The target is a bacterial DUF2470 domain-containing protein.

Target sequence: MAAYERLTAMNGEEAVRLAASYLKERIPLEVVAEDDHSVTLSGGDGTVTISAHSHGMETAVSVTTDQLRTSRIDIEAQHYLNQLPYQPGDKQRR

Starting antibody Fv, numbered sequentially along each chain: VH: QVQLVQSGAEVKKPGSSVKVSCKSSGGSFKNDRISWVRQAPGQGLDWMGGIYVVFGLPAYAQKFQGRVTISADIFSNTAYMELNSLTSEDTAVYFCARNFSGVHSNIMAVWGQGTTVTVSS VL: QSALTQPPAVSGTPGQRVTISCSGSDSNKGFKDVNWYQQFPGTAPKLLIYSNNKRPSVVPDRFSGSKSGTSASLAISGLQSEDEAEYYCAAYDLNRFIWVFGGGTQLTVL

In silico complex, binder last:
């Protein structure tokens, strides 16, 4: 099980919903669980959960998968996280 | 300062299409969302769609789904809105808008000057 | 058709406090944040309030916003003649990634 996280200036609920949209556009996945701060997608390529929580004045967006770091899901999830906006002090990104 | 400058006014015939450009200067373009909003004469504001630039992910209001295409070019800092199958009801001023850099990714804080599109037979 | 309802017109006299309402439906779980815009004839809209109650530094503090459930309100205290304009609320649908504008409210200063 792999895990990834990024800090962002983006609203957490928006970041979670956008992650789901981004991944579904690229990988055949269906929503299997959802609330205001998290979504779980599942399909033939595996299962991914995206969640967000407050981290000071910023938002932490977390992704966990049931796959290896080289899987299509893990690669696309990391690509999404790396594109999230981070405000002044981007050098403090994880 | 962030500024948005739109392409000039257009006169179009029914059934044709129009493509309006919106060039952004100042601030980070790719980290933002560009929205398109129109206003017919004497009418209210009508949100058409927007694009999360870095993700290339557009979303459209249901009213315009299937007729509008919104895109962005990160190299030229320019967003585009193309509206097809024009009718006289599409006569309006078309605005682009973007958020404050670094506050929220999705706020229509900075607006272009507007582009008048007139559709007449 | 707008999913956000605003009164088509409100009026007040200089120095008064006026409010403009913005009502959504019970199905608006995606409507978390409300913005308010001011528009003078022939100009682009101007952002007055974002995230329900936050004000850009260039906007006077006599403009304020609030939200409760599916209802939002813009308040203008110390009404001035230059406040005569059209006012729009907008709410964001996080599930569809779309903004929805209210129908607009014409404010007249008598």
């Amino acid at each position: 099980m792999a895990a990834y996280e990024r800090l962002t200036a983006m609203n957490g609920e928006e970041a979670v919903r956008l992650a789901a949209s981004y991944l579904k556009e690229r990988i055949p996945l269906e929503v299997v669980a959802e609330d205001d701060h998290s979504v779980t997608l599942s399909g033939g390529d595996g299962t991914v959960t995206i969640s967000a929580h407050s981290h000071g004045m910023e938002t932490a967006v977390s992704v966990t998968t049931d796959q290896l770091r080289t899987s299509r899901i893990d690669i696309e999830a990391q690509h999404y996280l790396n594109q999230l906006p981070y405000q002044p002090g981007d050098k403090q990104r994880r | 300062q962030v500024q948005l400058v739109q392409s000039g006014a257009e006169v179009k015939k029914p059934g044709s299409s129009v493509k309006v450009s919106c060039k952004s200067s100042g601030g980070s373009f790719k980290n933002d969302r560009i929205s398109w909003v129109r206003q017919a004469p004497g009418q209210g504001l009508d949100w058409m769609g927007g694009i999360y630039v870095v993700f290339g992910l557009p979303a459209y209001a249901q009213k315009f789904q299937g007729r509008v295409t919104i895109s962005a070019d990160i190299f030229s800092n320019t967003a585009y809105m193309e509206l097809n199958s024009l009718t006289s009801e599409d006569t309006a001023v078309y605005f682009c808008a973007r958020n404050f850099s670094g506050v929220h990714s999705n706020i229509m804080a900075v607006w272009g000057q507007g582009t008048t599109v007139t559709v007449s037979s | 058709q707008s999913a956000l309802t605003q009164p088509p017109a409100v009026s007040g006299t200089p120095g008064q406090r006026v409010t403009i309402s913005c009502s959504g439906s019970d199905s608006n779980k995606g409507f978390k944040d409300v913005n308010w815009y001011q528009q003078f004839p022939g100009t682009a809209p101007k952002l007055l309030i974002y995230s329900n109650n936050k004000r850009p530094s260039v906007v006077p503090d006599r403009f304020s916003g609030s939200k409760s459930g599916t209802s939002a309100s813009l308040a203008i205290s110390g009404l001035q003649s230059e406040d005569e304009a059209e006012y729009y609320c907008a709410a964001y649908d996080l599930n569809r990634f779309i903004w929805v504008f209210g129908g607009g409210t014409q404010l007249t200063v008598l």

The structures and effects described here are a model's predictions, and none has been measured.

Does swapping heavy-chain valine 54 to threonine, heavy-chain asparagine 106 to arginine and light-chain leucine 94 to proline weaken or strengthen binding? Val54 rests on the target's Gln83, Asn106 grazes its Glu14, and Leu94 lies against its Glu13 and Glu14.

Result: Weakens it, the model predicts, so the starting design remains the incumbent. Thr54 keeps Gln83 and Arg106 settles against Glu14, but Pro94 touches only Glu13. That lost contact may matter, though this step cannot separate the swaps.

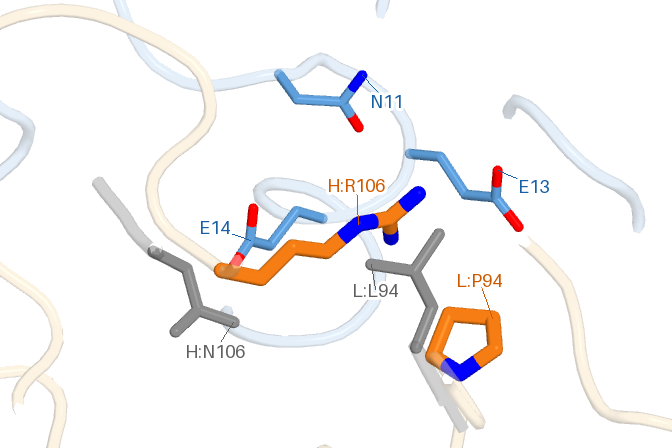
Light-chain leucine 94 to proline and heavy-chain asparagine 106 to arginine near Asn11, Glu13 and Glu14, with old side chains gray, new ones orange and target residues blue. Dashes in these pictures mark polar contacts in a single prediction; only those that persist from model to model count as bonds in the text.

How does heavy-chain leucine 57 to valine affect recognition? This CDR-H2 leucine nestles against the target's Leu18 and Tyr22.

Result: Predicted recognition suffers badly, and the swap is dropped. The model cannot place the antibody reliably. Valine, shorter and branched near the backbone, may fit this hydrophobic patch poorly.

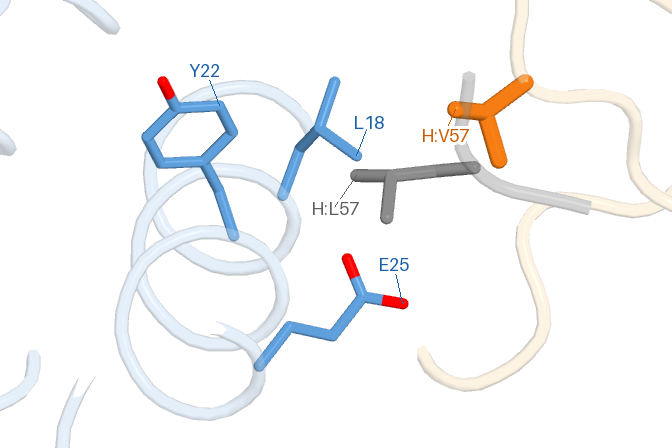
Heavy-chain leucine 57 to valine, with target Leu18, Tyr22 and Glu25.

How is binding affected by heavy-chain valine 54 to isoleucine, heavy-chain valine 103 to proline and light-chain phenylalanine 97 to leucine? Val54 meets the target's Gln83, Val103 just brushes its Gln87, and Phe97 covers its Arg17, Leu18 and Ser21.

Result: Positively, in the prediction, making this the incumbent. The pose shifts. Ile54 keeps Gln83, Leu97 keeps Arg17 and Leu18, and Pro103 sits on Ala9 with a backbone hydrogen bond to Asn11. Heavy-chain Gly102 also bonds to Asn11, and heavy-chain Ser101 and Asn106 to Glu14. Heavy-chain Phe55 loses Leu84, and light-chain Asn95 its bond to Arg17. A better-seated CDR-H3 plausibly explains the gain, but no single swap can claim it.

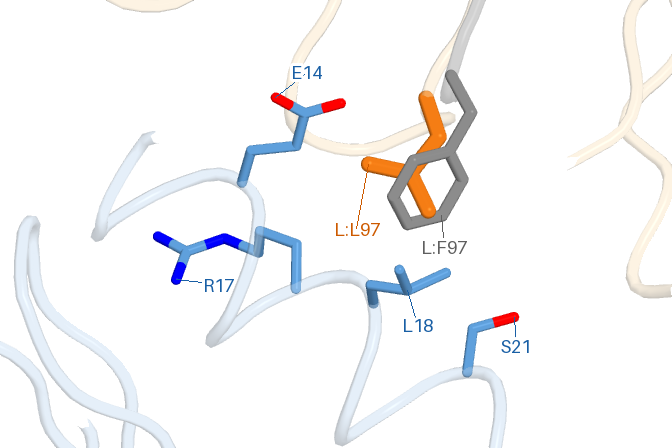
Light-chain phenylalanine 97 to leucine, with target Glu14, Arg17, Leu18 and Ser21.

Is predicted binding stronger or weaker with heavy-chain asparagine 31 to tryptophan? This CDR-H1 residue leans on the target's Pro85.

Result: Neither; about equal, so Asn31 stays. Tryptophan leans on the same proline, and its big ring apparently finds nothing more to grip.

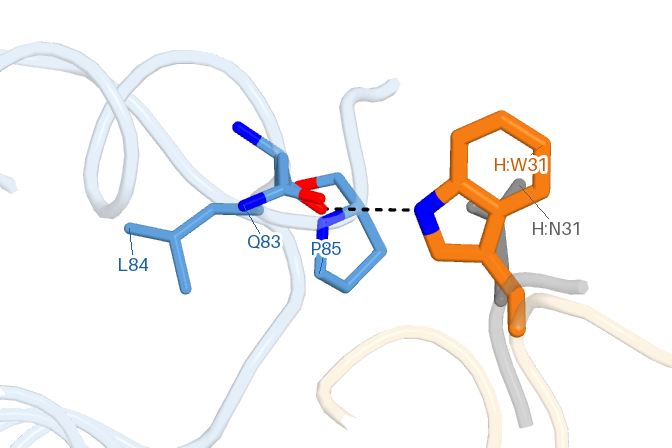
Heavy-chain asparagine 31 to tryptophan, with target Gln83, Leu84 and Pro85.

Is light-chain lysine 29 to asparagine likely to strengthen binding? This CDR-L1 lysine forms a salt bridge with the target's Asp36 but sits near its positively charged Arg17.

Result: No, the prediction is neutral, and Lys29 stays. Asparagine makes no lasting contact. Losing an attraction and a repulsion together may simply cancel out.

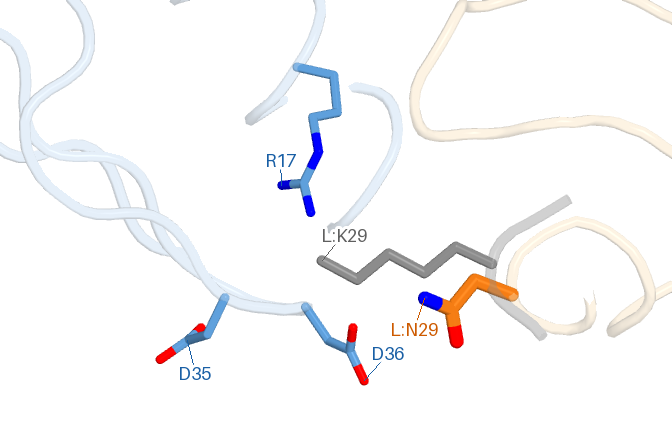
Light-chain lysine 29 to asparagine, with target Arg17, Asp35 and Asp36.

Do heavy-chain proline 103 to threonine, light-chain lysine 32 to arginine and light-chain leucine 94 to lysine make the binder less effective? On the target, Pro103 holds Ala9 and Asn11, Lys32 pairs with Glu13, and Leu94 covers Glu13 and Glu14.

Result: Yes, less effective by prediction, and the incumbent stands. Arg32 forms salt bridges with Glu13 and Asp36, and Lys94 with Glu13 while losing Glu14. Thr103 trades the Asn11 bond for a backbone bond to Ala9. Added charge pairs may not repay the lost fit, though the culprit is uncertain.

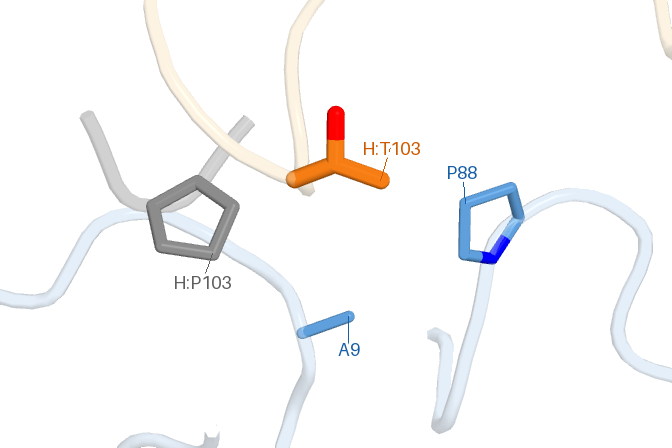
Heavy-chain proline 103 to threonine near target Ala9 and Pro88, with the old binder overlaid on the new pose.

Does heavy-chain tyrosine 52 to aspartate, together with light-chain leucine 97 to tyrosine, weaken or strengthen the association? Tyr52 hydrogen-bonds to the target's Glu14 and presses against Glu14 and Leu18, while Leu97 contacts Arg17 and Leu18.

Result: Weakens it sharply in the model, which finds no convincing pose. Both swaps are discarded. Aspartate would likely repel Glu14 and tyrosine may crowd the target helix, so either could be responsible.

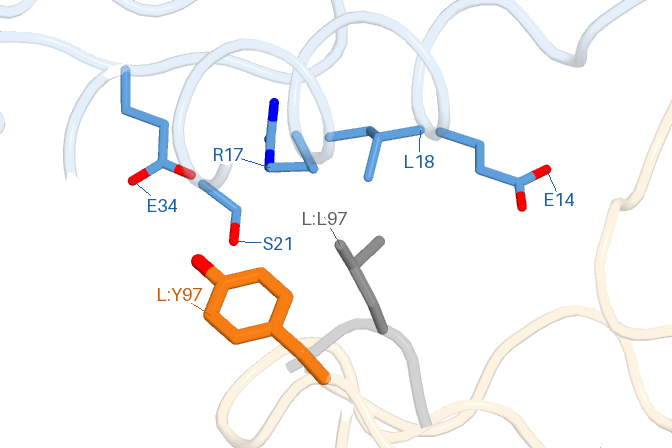
Light-chain leucine 97 to tyrosine, overlaid on the earlier pose, with target Glu14, Arg17, Leu18, Ser21 and Glu34.

What does light-chain leucine 97 to valine do for recognition? This CDR-L3 leucine rests on the target's Arg17 and Leu18.

Result: Predicted recognition suffers greatly, so Leu97 stays. Valine only skims Glu14 and Arg17, and light-chain Leu94 loses Glu14. Leucine and phenylalanine both reach Leu18, which suggests valine is too short.

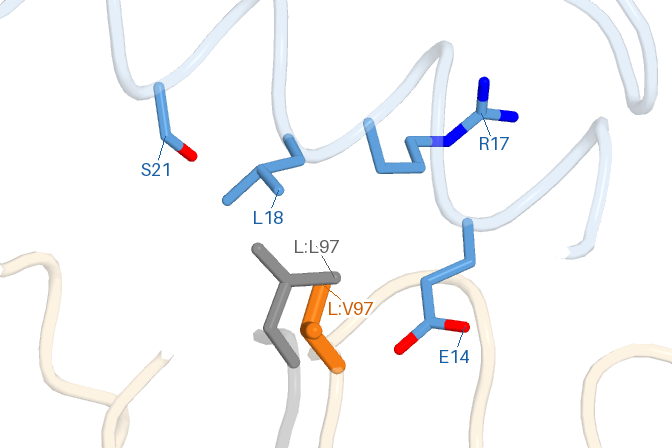
Light-chain leucine 97 to valine, with target Glu14, Arg17, Leu18 and Ser21.

How is binding affected by heavy-chain leucine 57 to tyrosine? In the incumbent, the leucine sits against the target's Ser21 and Tyr22.

Result: Very negatively, the model says, and the swap is rejected. Tyrosine hardly meets Tyr22 and Arg26. Heavy-chain Ile54 loses Gln83, Phe55 loses Tyr22, and Pro103 its bond to Asn11. The ring seems too bulky to let its neighbours settle.

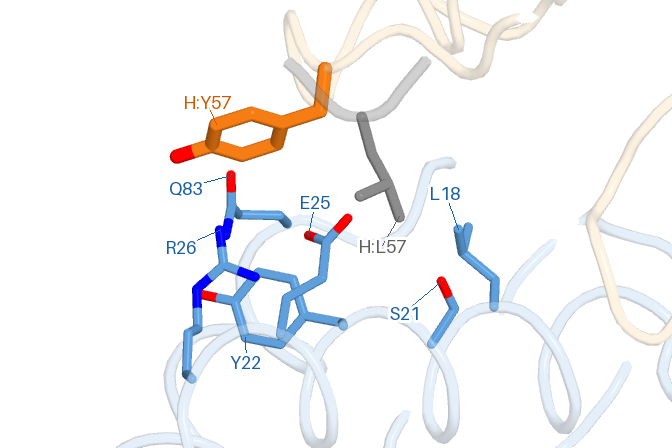
Heavy-chain leucine 57 to tyrosine, with target Leu18, Ser21, Tyr22, Glu25, Arg26 and Gln83.

Stronger or weaker: heavy-chain proline 103 to glycine, light-chain lysine 32 to histidine and light-chain leucine 97 to tyrosine? On the target, Pro103 engages Ala9 and Asn11, Lys32 pairs with Glu13, and Leu97 touches Arg17 and Leu18.

Result: Predicted to be far weaker, with no dependable pose, so the incumbent holds. Glycine may loosen the loop, and mostly uncharged histidine would forfeit the salt bridge. Tyr97 is again suspect, but has not been tried alone.

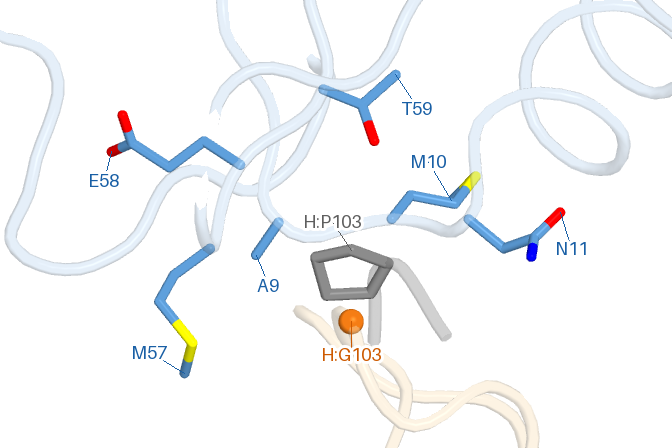
Heavy-chain proline 103 to glycine, overlaid on the earlier pose, with target Ala9, Met10, Asn11, Met57, Glu58 and Thr59.

Is heavy-chain leucine 57 to threonine likely to strengthen binding? The leucine's partners are the target's Ser21 and Tyr22.

Result: No, it is predicted to weaken it greatly, and Leu57 stays. Threonine merely grazes Glu25, and a new salt bridge from light-chain Lys32 to Asp36 does not compensate. Shaped like valine and more polar, threonine probably cannot cover the patch.

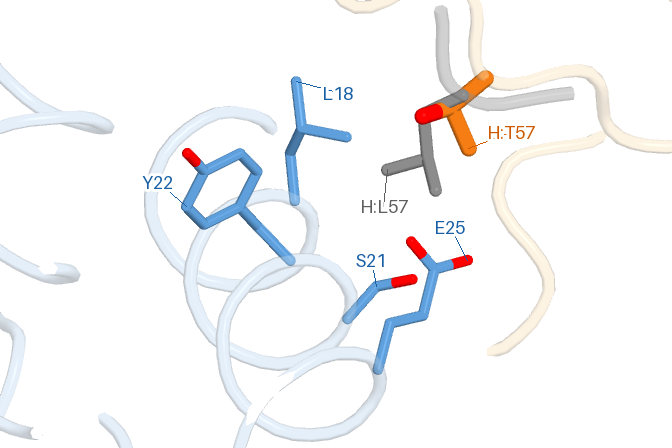
Heavy-chain leucine 57 to threonine, with target Leu18, Ser21, Tyr22 and Glu25.

Do heavy-chain glycine 102 to threonine and light-chain asparagine 95 to arginine make the binder less effective? Gly102 shares a backbone hydrogen bond with the target's Asn11, while Asn95 lightly touches its Arg17 and Glu34.

Result: No, more effective in the model, and this becomes the incumbent. Thr102 keeps the backbone bond. Arg95 lies against Arg17, despite their like charges, and forms a salt bridge with Asp36. Heavy-chain Ser101 and His104 gain hydrogen bonds to the backbones of Asn11 and Gly56, respectively, and light-chain Leu94 meets Asn11. The charge pair and a firmer CDR-H3 could both contribute.

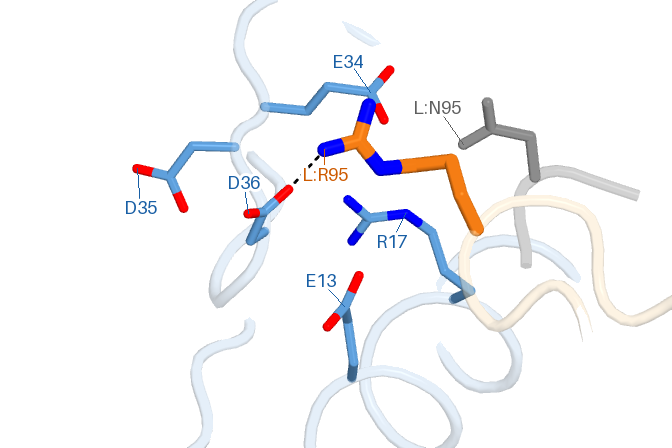
Light-chain asparagine 95 to arginine, with target Glu13, Arg17, Glu34, Asp35 and Asp36.

Does light-chain leucine 94 to phenylalanine weaken or strengthen the association? The leucine now lies on the target's Asn11 and Glu13.

Result: Neither, as modelled, so Leu94 stays. Phenylalanine keeps both contacts and adds Glu14, which also gains a hydrogen bond from light-chain Tyr92. This polar surface seems to accommodate a ring without rewarding it.

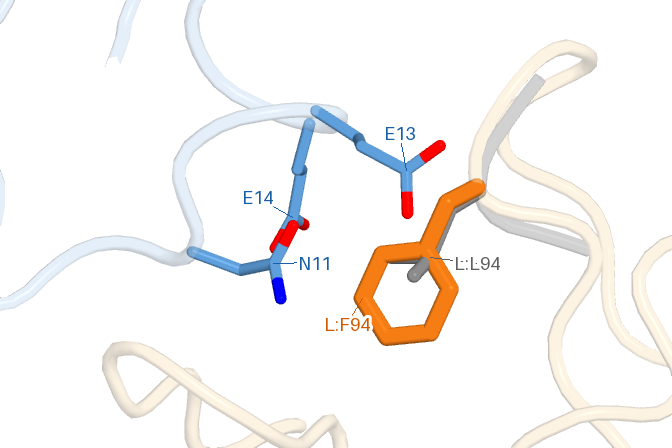
Light-chain leucine 94 to phenylalanine, with target Asn11, Glu13 and Glu14.

How does light-chain tyrosine 92 to leucine change recognition? This CDR-L3 tyrosine rests against the target's Glu14.

Result: Predicted recognition improves, giving a new incumbent. Leucine has no persistent target contact, and light-chain Leu94 loses Asn11, so the contacts do not explain the gain.

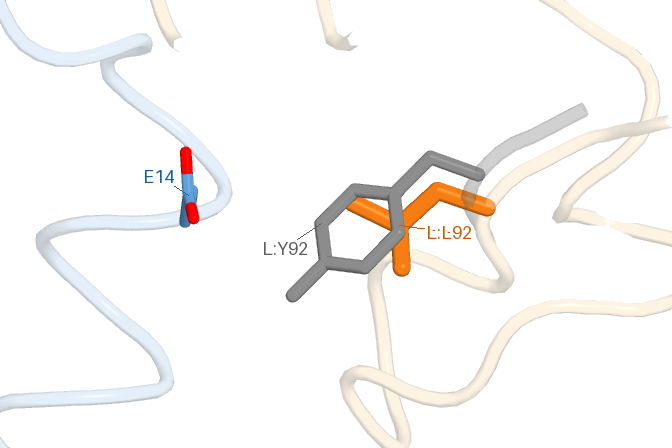
Light-chain tyrosine 92 to leucine, with target Glu14.

How is binding affected by heavy-chain asparagine 106 to threonine? This CDR-H3 asparagine hydrogen-bonds to the target's Glu14.

Result: It isn't, really, in the prediction, and Asn106 stays. Threonine gives up the bond and touches Asn11 instead. Glu14 has other partners, which may make this one dispensable.

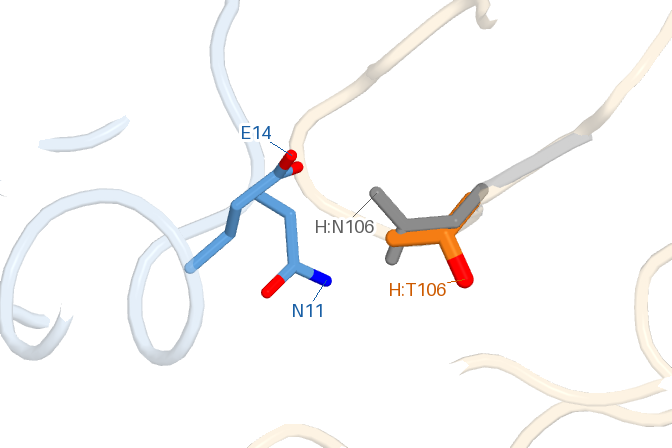
Heavy-chain asparagine 106 to threonine, with target Asn11 and Glu14.

Stronger or weaker: heavy-chain leucine 57 to valine with light-chain leucine 94 to phenylalanine? Leu57 spans the target's Ser21, Tyr22 and Glu25, and Leu94 covers its Glu13 and Glu14.

Result: Weaker, the model predicts, and neither swap is kept. Val57 touches Leu18 and Tyr22, Phe94 adds Asn11, and heavy-chain Phe55 regains Leu84. Since Phe94 was neutral earlier and Val57 harmful, valine is the likelier cause.

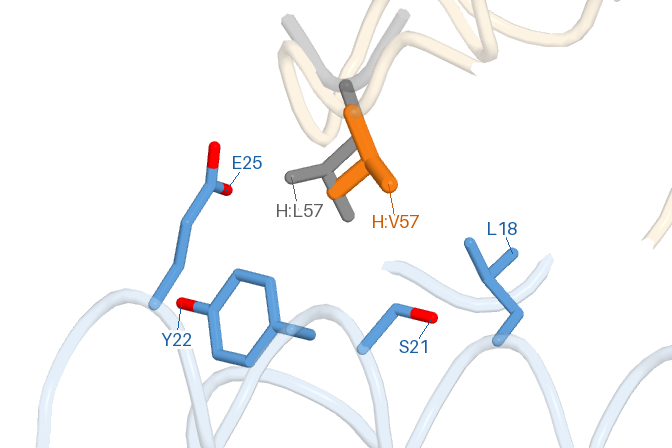
Heavy-chain leucine 57 to valine, with target Leu18, Ser21, Tyr22 and Glu25.

The best design is the incumbent from the light-chain tyrosine 92 to leucine step. It carries heavy-chain Ile54, Thr102 and Pro103 and light-chain Leu92, Arg95 and Leu97. Its interface is confidently modelled, and it is predicted to bind far better than the start.

Final sequence: VH: QVQLVQSGAEVKKPGSSVKVSCKSSGGSFKNDRISWVRQAPGQGLDWMGGIYVIFGLPAYAQKFQGRVTISADIFSNTAYMELNSLTSEDTAVYFCARNFSTPHSNIMAVWGQGTTVTVSS VL: QSALTQPPAVSGTPGQRVTISCSGSDSNKGFKDVNWYQQFPGTAPKLLIYSNNKRPSVVPDRFSGSKSGTSASLAISGLQSEDEAEYYCAALDLRRLIWVFGGGTQLTVL

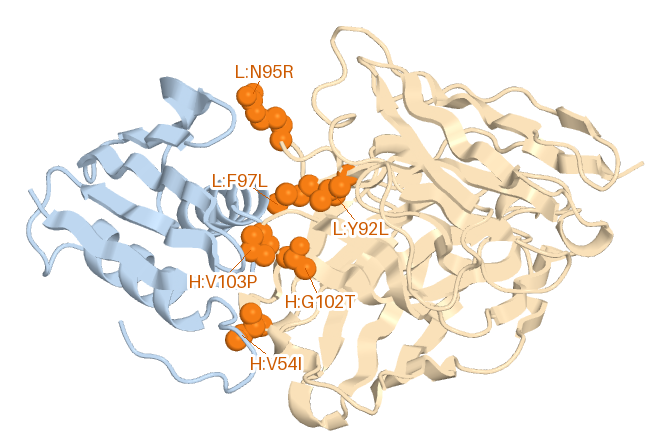
The final complex, with the target pale blue, the binder pale orange and side chains that differ from the start as orange spheres.

The predictions favor well-fitted hydrophobic side chains against the target helix carrying Leu18 and Tyr22. Leucine suits heavy-chain 57 and light-chain 97, alongside heavy-chain Phe55 on Leu18, Tyr22, Tyr80 and Gln83, and Ile54 on Gln83.

They also favor hydrogen bonds to the target's Glu14, here from heavy-chain Tyr52, Ser101 and Asn106, and a CDR-H3 whose Thr102 and Pro103 bond to Asn11 through the backbone. Positive light-chain residues complement the acidic surface, with Lys32 reaching Glu13 and Asp36, and Arg95 reaching Asp36. At light-chain 92, leucine beats tyrosine for reasons that remain unclear.

Extra bulk at heavy-chain 31 or light-chain 94 brings no predicted benefit. Avoid valine, threonine and tyrosine at heavy-chain 57, and valine at light-chain 97. On evidence from combined swaps only, be wary too of tyrosine at light-chain 97, aspartate at heavy-chain 52, and replacing heavy-chain Pro103.